Engineer: How does a nanobody grip a helical surface where acidic side chains crowd beside a few hydrophobic ones? The target is a DUF86 domain-containing protein from Flavobacterium.

Target sequence: MAKSFAHCKAIGVKENYDFAETEAYDALIIKLTRNSDVFFQQIVKGYFKLKGEDHLFFIDRLNLLEKIGVIDSADALMELKSFRNQAVHEYSAVAFQELYEEAVQLTPFFQKTVSDFTNYLKREGAL

Starting nanobody: DVQLQASGGGSVQAGGSLRLSCVASQNIFRSALVGWYRQVPGSQRERVALIYGGYKDYAGSVEGRFTISRDNAKNSIYLQMNNLKPEDSAVYYCRALRRRSYWGQGTQVTVSS

The predicted pose of the binder on its target:
């Protein structure tokens, strides 16, 4: 993901993209989606399962983590989870521009979220 | 269906301060990529500041002088502009990006030397 992010950041936000630039952004989006799914479905869910609270809905897990200050925004993470469906249905030049801009900005937010949760796990002795 | 209303513009002497506000008709700012942009006639809009979750970023020309903030309870974002310069004169727009862009109508800032 870090290599794809650096590549897309170097391309920047443009009105038009060539085929190679489009492939670079699509690769970033796929990696962001896959890595966020692993984080939510394996790491976060696994933590709540270890705490005996695997009955919680996804949004309730995120709201709890926000409430205790482990993550910055449950709503922003919910939008990240929804982001992949947006990518499949956007075909206009304006939509591509905005989709790619969103992907570039979501990446550092996701990386910070992972870092913050990892630090929390260390403090709790789960690592 | 989401409407953004920007306000707080005006005229000010160089070195002065202004605070811009943007109010959304729906609760969008908690989950959107949110920013302030500015435009001088004949130029492209430039991004001034953005906020997403806890992440903030500023244009180099305004860093240290401008501060973006969000009040989710009021469905509002703000731009505090300090130490204003004549080159900061522009129409300022708020934007929320979530699946598509929603733009405010703009508010004029004029800084006289």
């Amino acid at each position: 993901m870090a290599k794809s992010f650096a590549h897309c950041k170097a391309i920047g936000v443009k009105e038009n993209y060539d085929f190679a630039e489009t492939e670079a952004y699509d690769a970033l989006i796929i990696k962001l989606t896959r890595n966020s799914d692993v984080f939510f479905q394996q790491i976060v869910k696994g933590y709540f399962k270890l705490k005996g609270e695997d009955h919680l809905f996804f949004i309730d897990r995120l709201n709890l983590l926000e409430k205790i200050g482990v993550i910055d925004s449950a709503d922003a993470l919910m939008e990240l989870k929804s982001f992949r469906n947006q990518a499949v249905h956007e075909y206009s030049a304006v939509a591509f521009q905005e989709l790619y801009e969103e992907a570039v900005q979501l990446t550092p937010f996701f990386q910070k979220t992972v870092s913050d949760f990892t630090n929390y796990l260390k403090r709790e002795g789960a690592l | 269906d989401v409407q953004l209303q920007a306000s707080g513009g005006g005229s000010v002497q160089a070195g002065g301060s202004l605070r811009l506000s943007c109010v959304a008709s729906q609760n969008i700012f908690r989950s959107a990529l949110v920013g302030w942009y500015r435009q001088v006639p004949g130029s492209q809009r430039e991004r001034v500041a953005l906020i997403y979750g806890g992440y903030k970023d500023y244009a180099g020309s305004v860093e240290g002088r401008f501060t973006i903030s969000r009040d989710n309870a009021k469905n509002s974002i703000y731009l505090q502009m300090n130490n204003l310069k004549p080159e900061d004169s522009a129409v300022y727009y708020c934007r929320a990006l979530r699946r598509r862009s929603y733009w405010g109508q703009g508010t004029q800032v004029t800084v006289s030397s």

Analyst: It has to accommodate charged groups that are costly to strip of water while covering the nonpolar ones. Every structure and outcome here is a computed prediction, with no binding measurements behind it. Numbering is sequential along each chain, not by an antibody scheme.

Engineer: The binder's CDR3 residue L97 lies against the target's E98, E101 and E102. In the model, does L97→E tighten or loosen the complex?

Analyst: It loosens it greatly, leaving no reliable pose. The neighbouring glutamates probably repel the added negative charge.

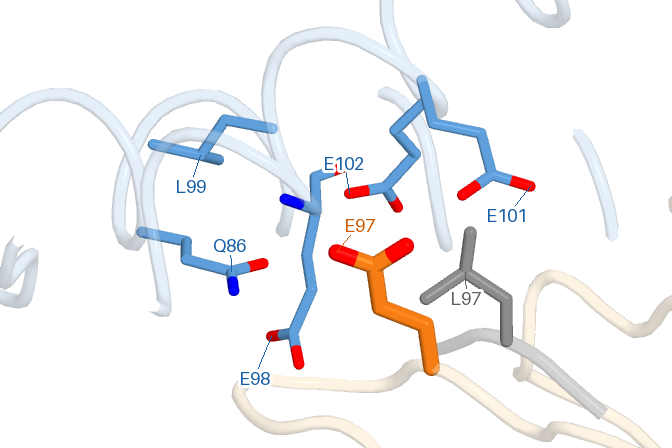
L97→E near target E98, E101 and E102, with the old side chain gray, the new one orange and target residues blue. Dashes in these pictures mark polar contacts in a single prediction; some don't hold up in repeat predictions, and the text doesn't count them.

Engineer: R95, also in CDR3, forms salt bridges with target E98 and E101. Might R95→L be expected to bind more poorly?

Analyst: Yes, far poorer binding is expected, with no convincing placement. Leucine cannot pair with those acids, which likely explains it.

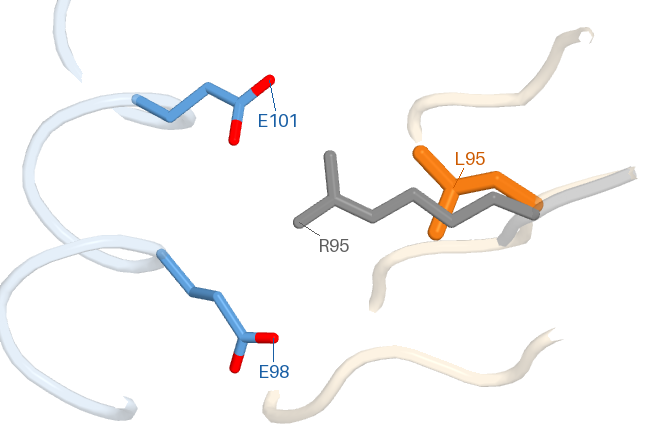
R95→L, laid onto the earlier pose, with target E98 and E101.

Engineer: Y52 in CDR2 touches target A76, L106 and F109 and hydrogen-bonds to A76's backbone. After Y52→L, is the binder predicted to attach better?

Analyst: No, less well, and its position becomes uncertain. Leucine may fit this patch poorly.

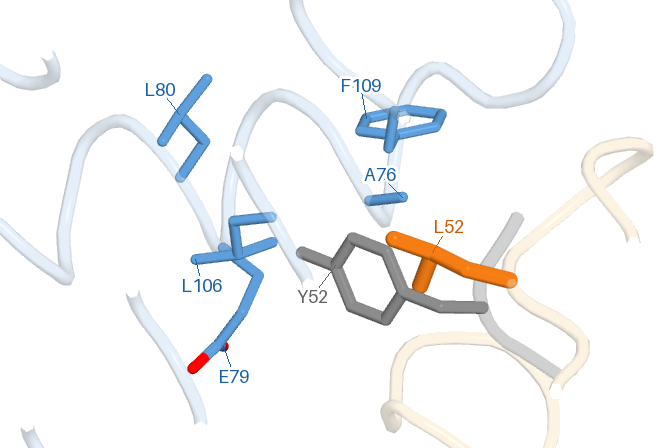
Y52→L near target A76, L106 and F109.

Engineer: R30 in CDR1 rests on target D75 and makes a salt bridge to it. Is R30→N bad news for predicted binding?

Analyst: Neither good nor bad. Asparagine hydrogen-bonds to D75, with a backbone bond to target S73, while binder Y37 and L50 gain contacts. These may offset the lost charge pair. The parent sequence keeps R30.

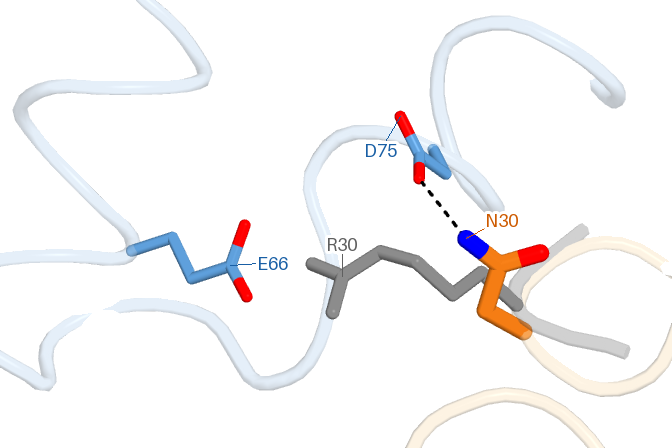
R30→N with target E66 and D75.

Engineer: R99 in CDR3 pairs with target E79 and leans on Q86. Does R99→G make a better binder in the model?

Analyst: No, a worse one, without a dependable pose. Glycine gives up the side-chain contacts and may make the loop floppier.

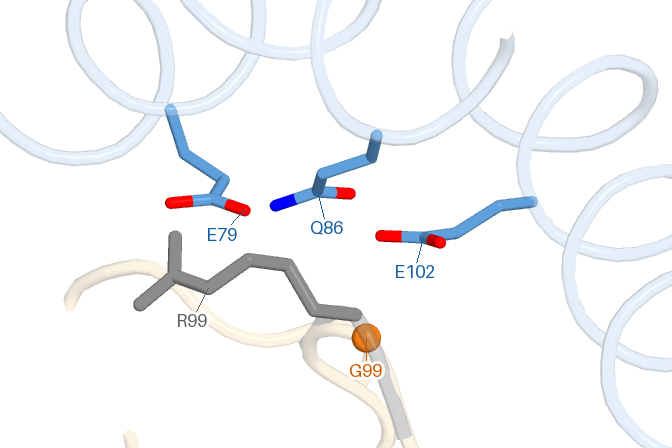
R99→G near target E79 and Q86.

Engineer: L33 in CDR1 sits against target Q105. Does L33→Q tighten or loosen the modelled complex?

Analyst: It tightens it, and joins the parent sequence. Glutamine touches target E102 and Q105, hydrogen-bonding to the former's backbone and to the latter, and binder L50 also meets Q105. An amide seems to suit this polar spot, adding bonds that leucine's side chain cannot make.

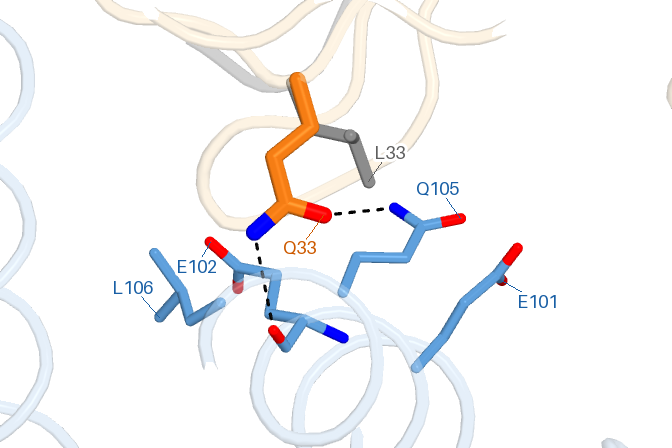
L33→Q near target E102 and Q105.

Engineer: Back at L97, against target E98, E101 and E102, might L97→R be expected to bind more poorly?

Analyst: Yes, much more poorly, and no trustworthy pose emerges. Opposite charge evidently isn't enough; leucine's shape may matter more.

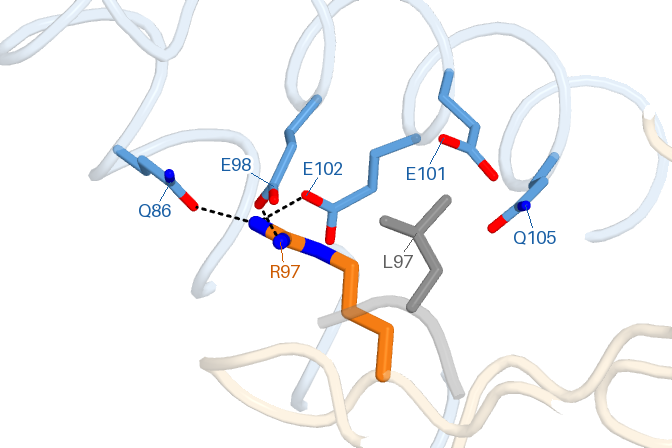
L97→R near target E98, E101 and E102.

Engineer: S31 in CDR1 touches target E79. After S31→F, does the modelled binder attach better?

Analyst: No, about as before, so serine stays. The ring lies on E79, but binder Q33 loses its packing on target Q105, and binder R98 its packing on E79, perhaps cancelling any benefit.

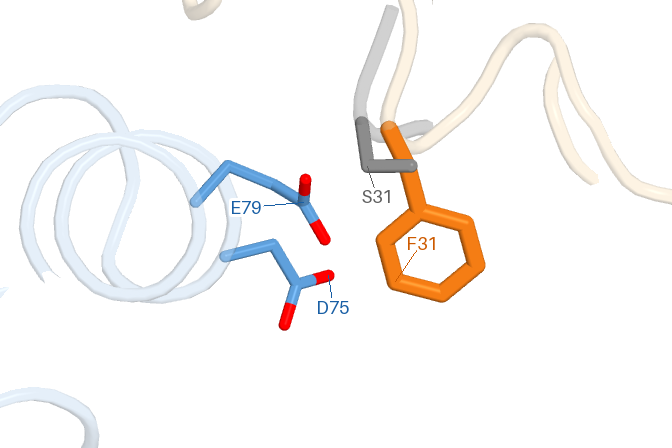
S31→F with target D75 and E79.

Engineer: G53 in CDR2 only grazes target S73, A76 and F109. Is G53→Y bad news in the prediction?

Analyst: Yes, very bad, with no settled pose. There may be no room for a ring, or the turn may need glycine's backbone freedom.

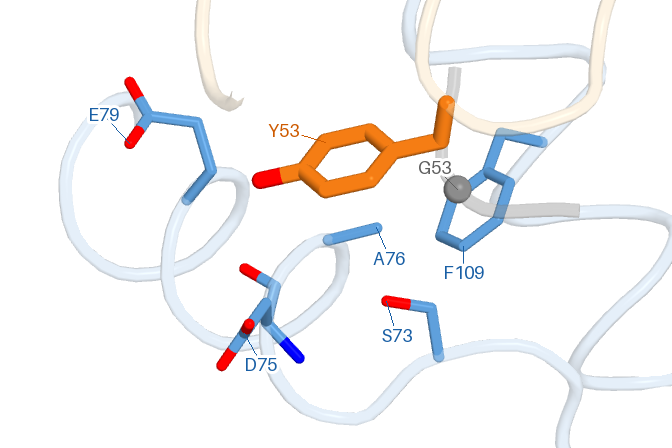
G53→Y near target S73, A76 and F109.

Engineer: In the current parent sequence, R95 pairs with target E101. Does R95→G make a better predicted binder?

Analyst: No, a far worse one that the model cannot place confidently. Both leucine and glycine remove the positive charge, suggesting that this salt bridge anchors the interface.

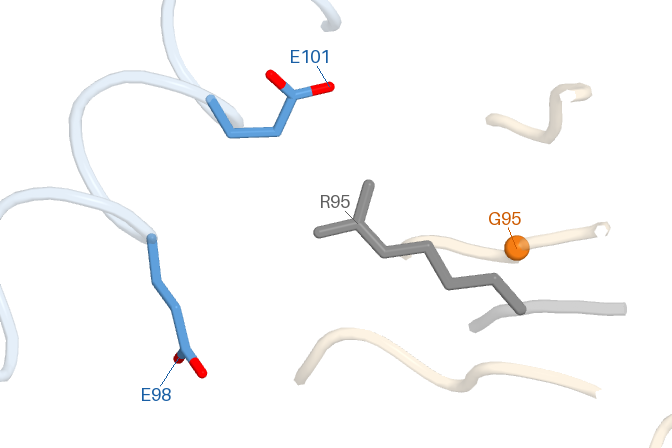
R95→G with target E98 and E101.

Engineer: Does S31→A, at the serine touching target E79, tighten or loosen the computed complex?

Analyst: Neither, and it isn't kept. Alanine scarcely reaches E79, so the serine hydroxyl apparently contributes little.

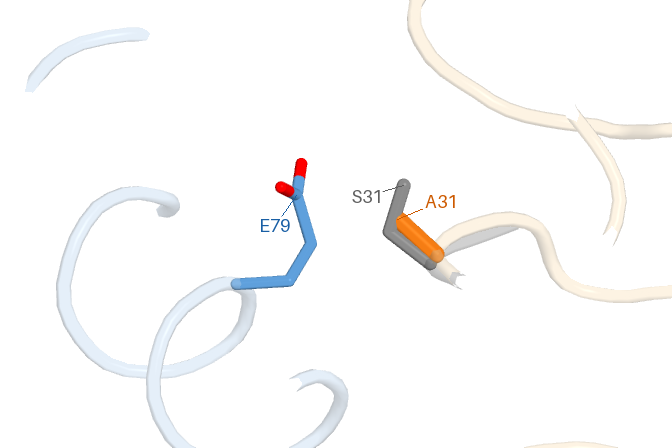
S31→A with target E79.

Engineer: Might L97→H, replacing the leucine on target E98, E101 and E102, be expected to bind more poorly?

Analyst: Yes, far more poorly, again without a reliable pose. A flat, polar ring probably cannot reproduce leucine's fit against the glutamates' carbon stems.

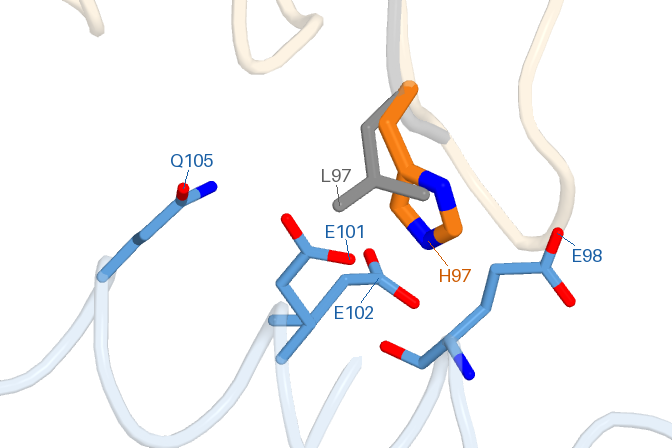
L97→H, laid onto the earlier pose, near target E98, E101 and E102.

Engineer: S31 still touches target E79. After S31→V, is attachment predicted to improve?

Analyst: Yes, it attaches better, and valine enters the parent sequence. Its partner is still E79, so the contacts alone don't explain the gain. A compact, branched side chain may fit where alanine falls short and phenylalanine disturbs its neighbours.

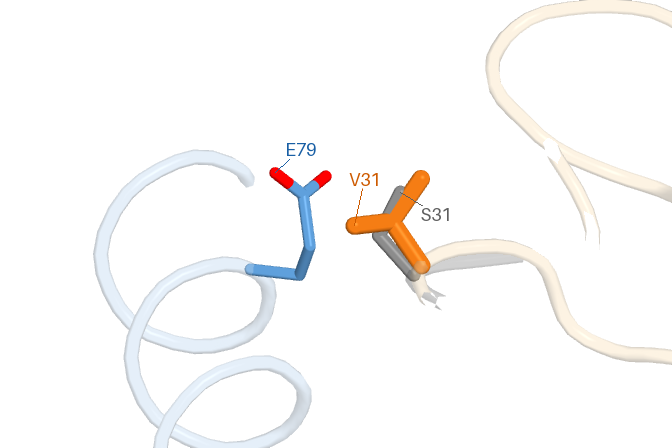
S31→V with target E79.

Engineer: Y52 retains its bond to target A76's backbone and its contacts with A76, L106 and F109. Is Y52→I bad news for modelled binding?

Analyst: No, it's good news, and is carried forward. Isoleucine gives up that bond and settles on target Q105 and F109, while binder Q33 reaches target L106 and framework R47 reaches Q105. The surfaces may nest better. Leucine's different branching could explain its poorer showing, but it was tried before Q33 and V31 were present.

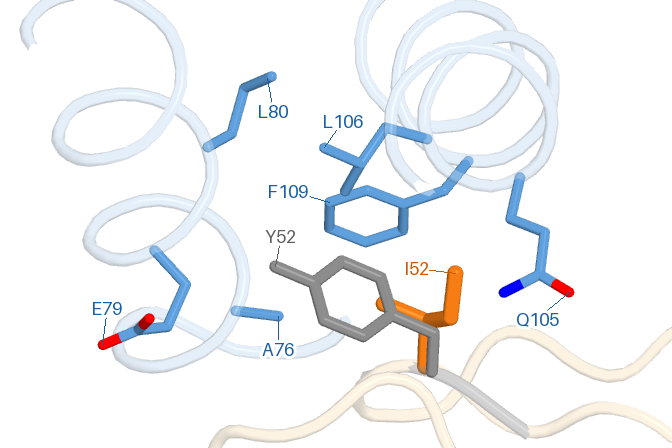
Y52→I near target A76, Q105, L106 and F109.

Engineer: A32 in CDR1 has no consistent contact with the target. Does A32→Y make a better binder in the model?

Analyst: No, a worse one. Tyrosine finds no steady partner either, though binder V31 gains contact with target D75, and binder R99 a backbone hydrogen bond with target E102. The contacts don't account for the decline; the bulk may distort the loop.

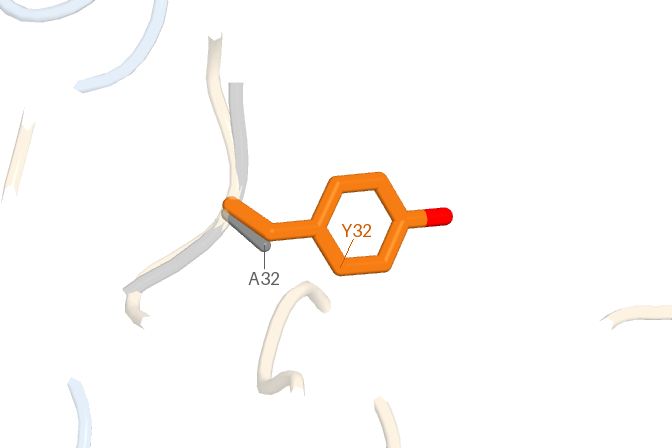
A32→Y, with no target residue close enough to draw.

Engineer: L97 still lies on target E98, E101 and E102. With V31 and I52 present, does L97→R tighten or loosen the modelled complex?

Analyst: It loosens it greatly. This time arginine forms salt bridges with E98 and E102, and binder Q33, Y37 and Y55 gain contacts. But binder R30 loses target D75, and V31 loses target E79. Accommodating arginine seems to shift the binder at CDR1's expense.

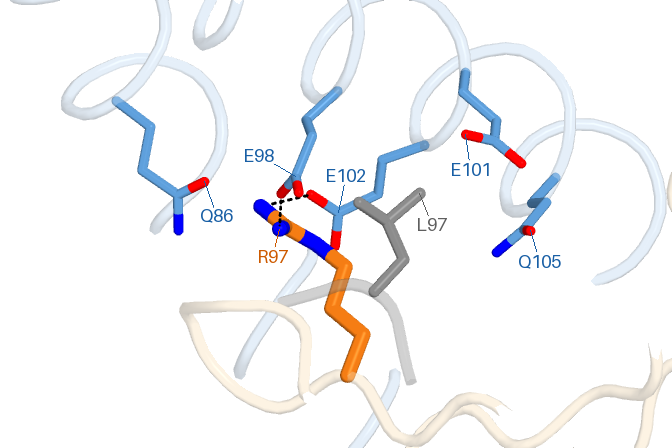
L97→R in the updated binder, near target E98, E101 and E102.

Engineer: R99 now hydrogen-bonds to target S82 and Q86 and rests on Q86. Might R99→Y be expected to bind more poorly?

Analyst: Yes, poorer binding is expected. Tyrosine hydrogen-bonds to target E79, touches Q86 and E90, and has a backbone bond with E102. Like glycine, though, it lacks the positive charge that probably suits these acidic surroundings.

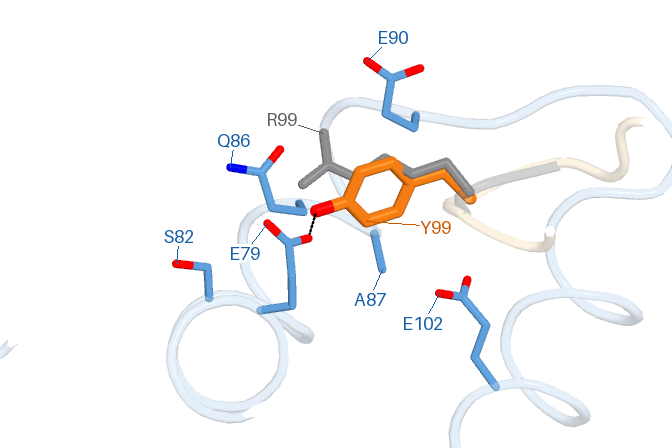
R99→Y near target E79, S82, Q86 and E90.

Engineer: R100 in CDR3 only brushes target E98. After R100→G, does the modelled binder attach better?

Analyst: No, about as before, so arginine stays. Glycine is just as peripheral, while binder Q33 gains a hydrogen bond to target E102 and binder R95 a salt bridge to E98. This arginine appears dispensable.

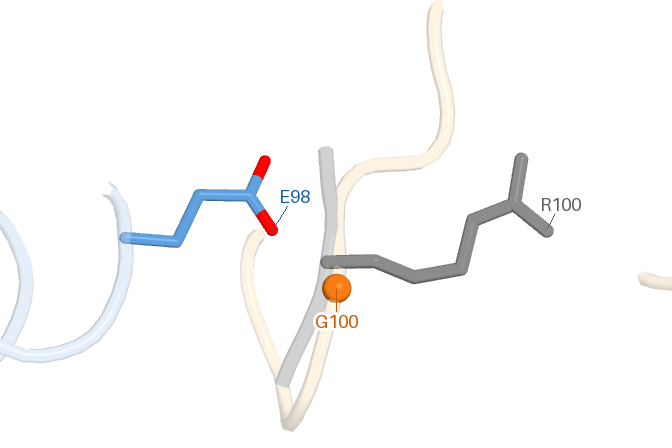
R100→G with target E98.

Engineer: Y55 in CDR2 covers target P108, F109 and K112. Is Y55→N bad news for predicted binding?

Analyst: Yes, very bad. Asparagine only skims target D72, F109 and K112. Despite small gains elsewhere, binder Q33 and R47 lose their hydrogen bonds to target Q105, and Q33 leaves L106. The broad ring likely covers this patch and steadies neighbouring contacts.

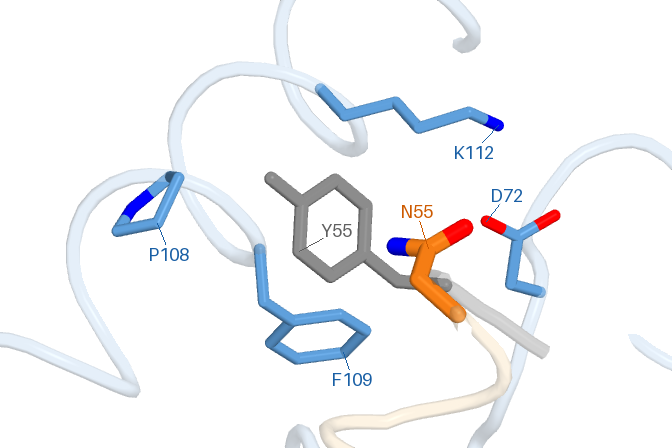
Y55→N with target D72, P108, F109 and K112.

Engineer: Which design comes out best overall?

Analyst: The one carrying S31→V/L33→Q/Y52→I. It is predicted to bind far better than the starting nanobody, with moderate confidence in the interface.

Final sequence: DVQLQASGGGSVQAGGSLRLSCVASQNIFRVAQVGWYRQVPGSQRERVALIIGGYKDYAGSVEGRFTISRDNAKNSIYLQMNNLKPEDSAVYYCRALRRRSYWGQGTQVTVSS

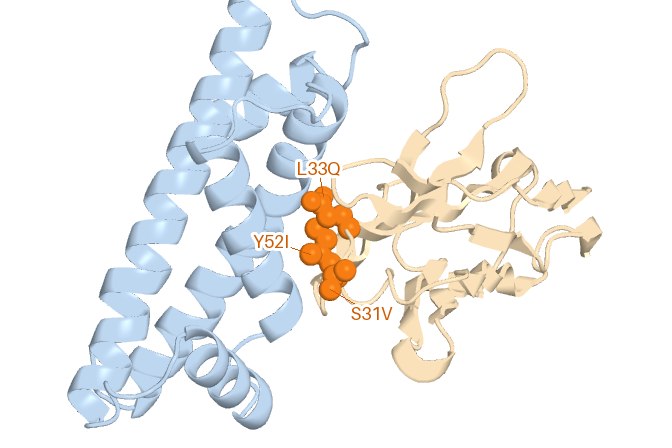
The final complex, with the target pale blue, the binder pale orange and side chains that differ from the start as orange spheres.

Engineer: So what does this target want from a binder?

Analyst: At the acidic patch, the predictions favor binder R95 paired with target E101, and leucine at 97 against E98, E101 and E102. They also favor R99 beside target S82 and Q86, and a small, branched V31 on target E79.

Further along, they favor an amide at binder position 33 to hydrogen-bond with target Q105, isoleucine at 52 against Q105 and F109, and tyrosine at 55 over P108, F109 and K112. Binder R30 and R100 look more forgiving.

They argue against bulky rings at binder positions 32 and 53, removing the charge at 95 or 99, and shrinking Y55. They also disfavor charged or polar replacements for L97: even among glutamates, a well-fitting hydrophobic side chain can beat new salt bridges.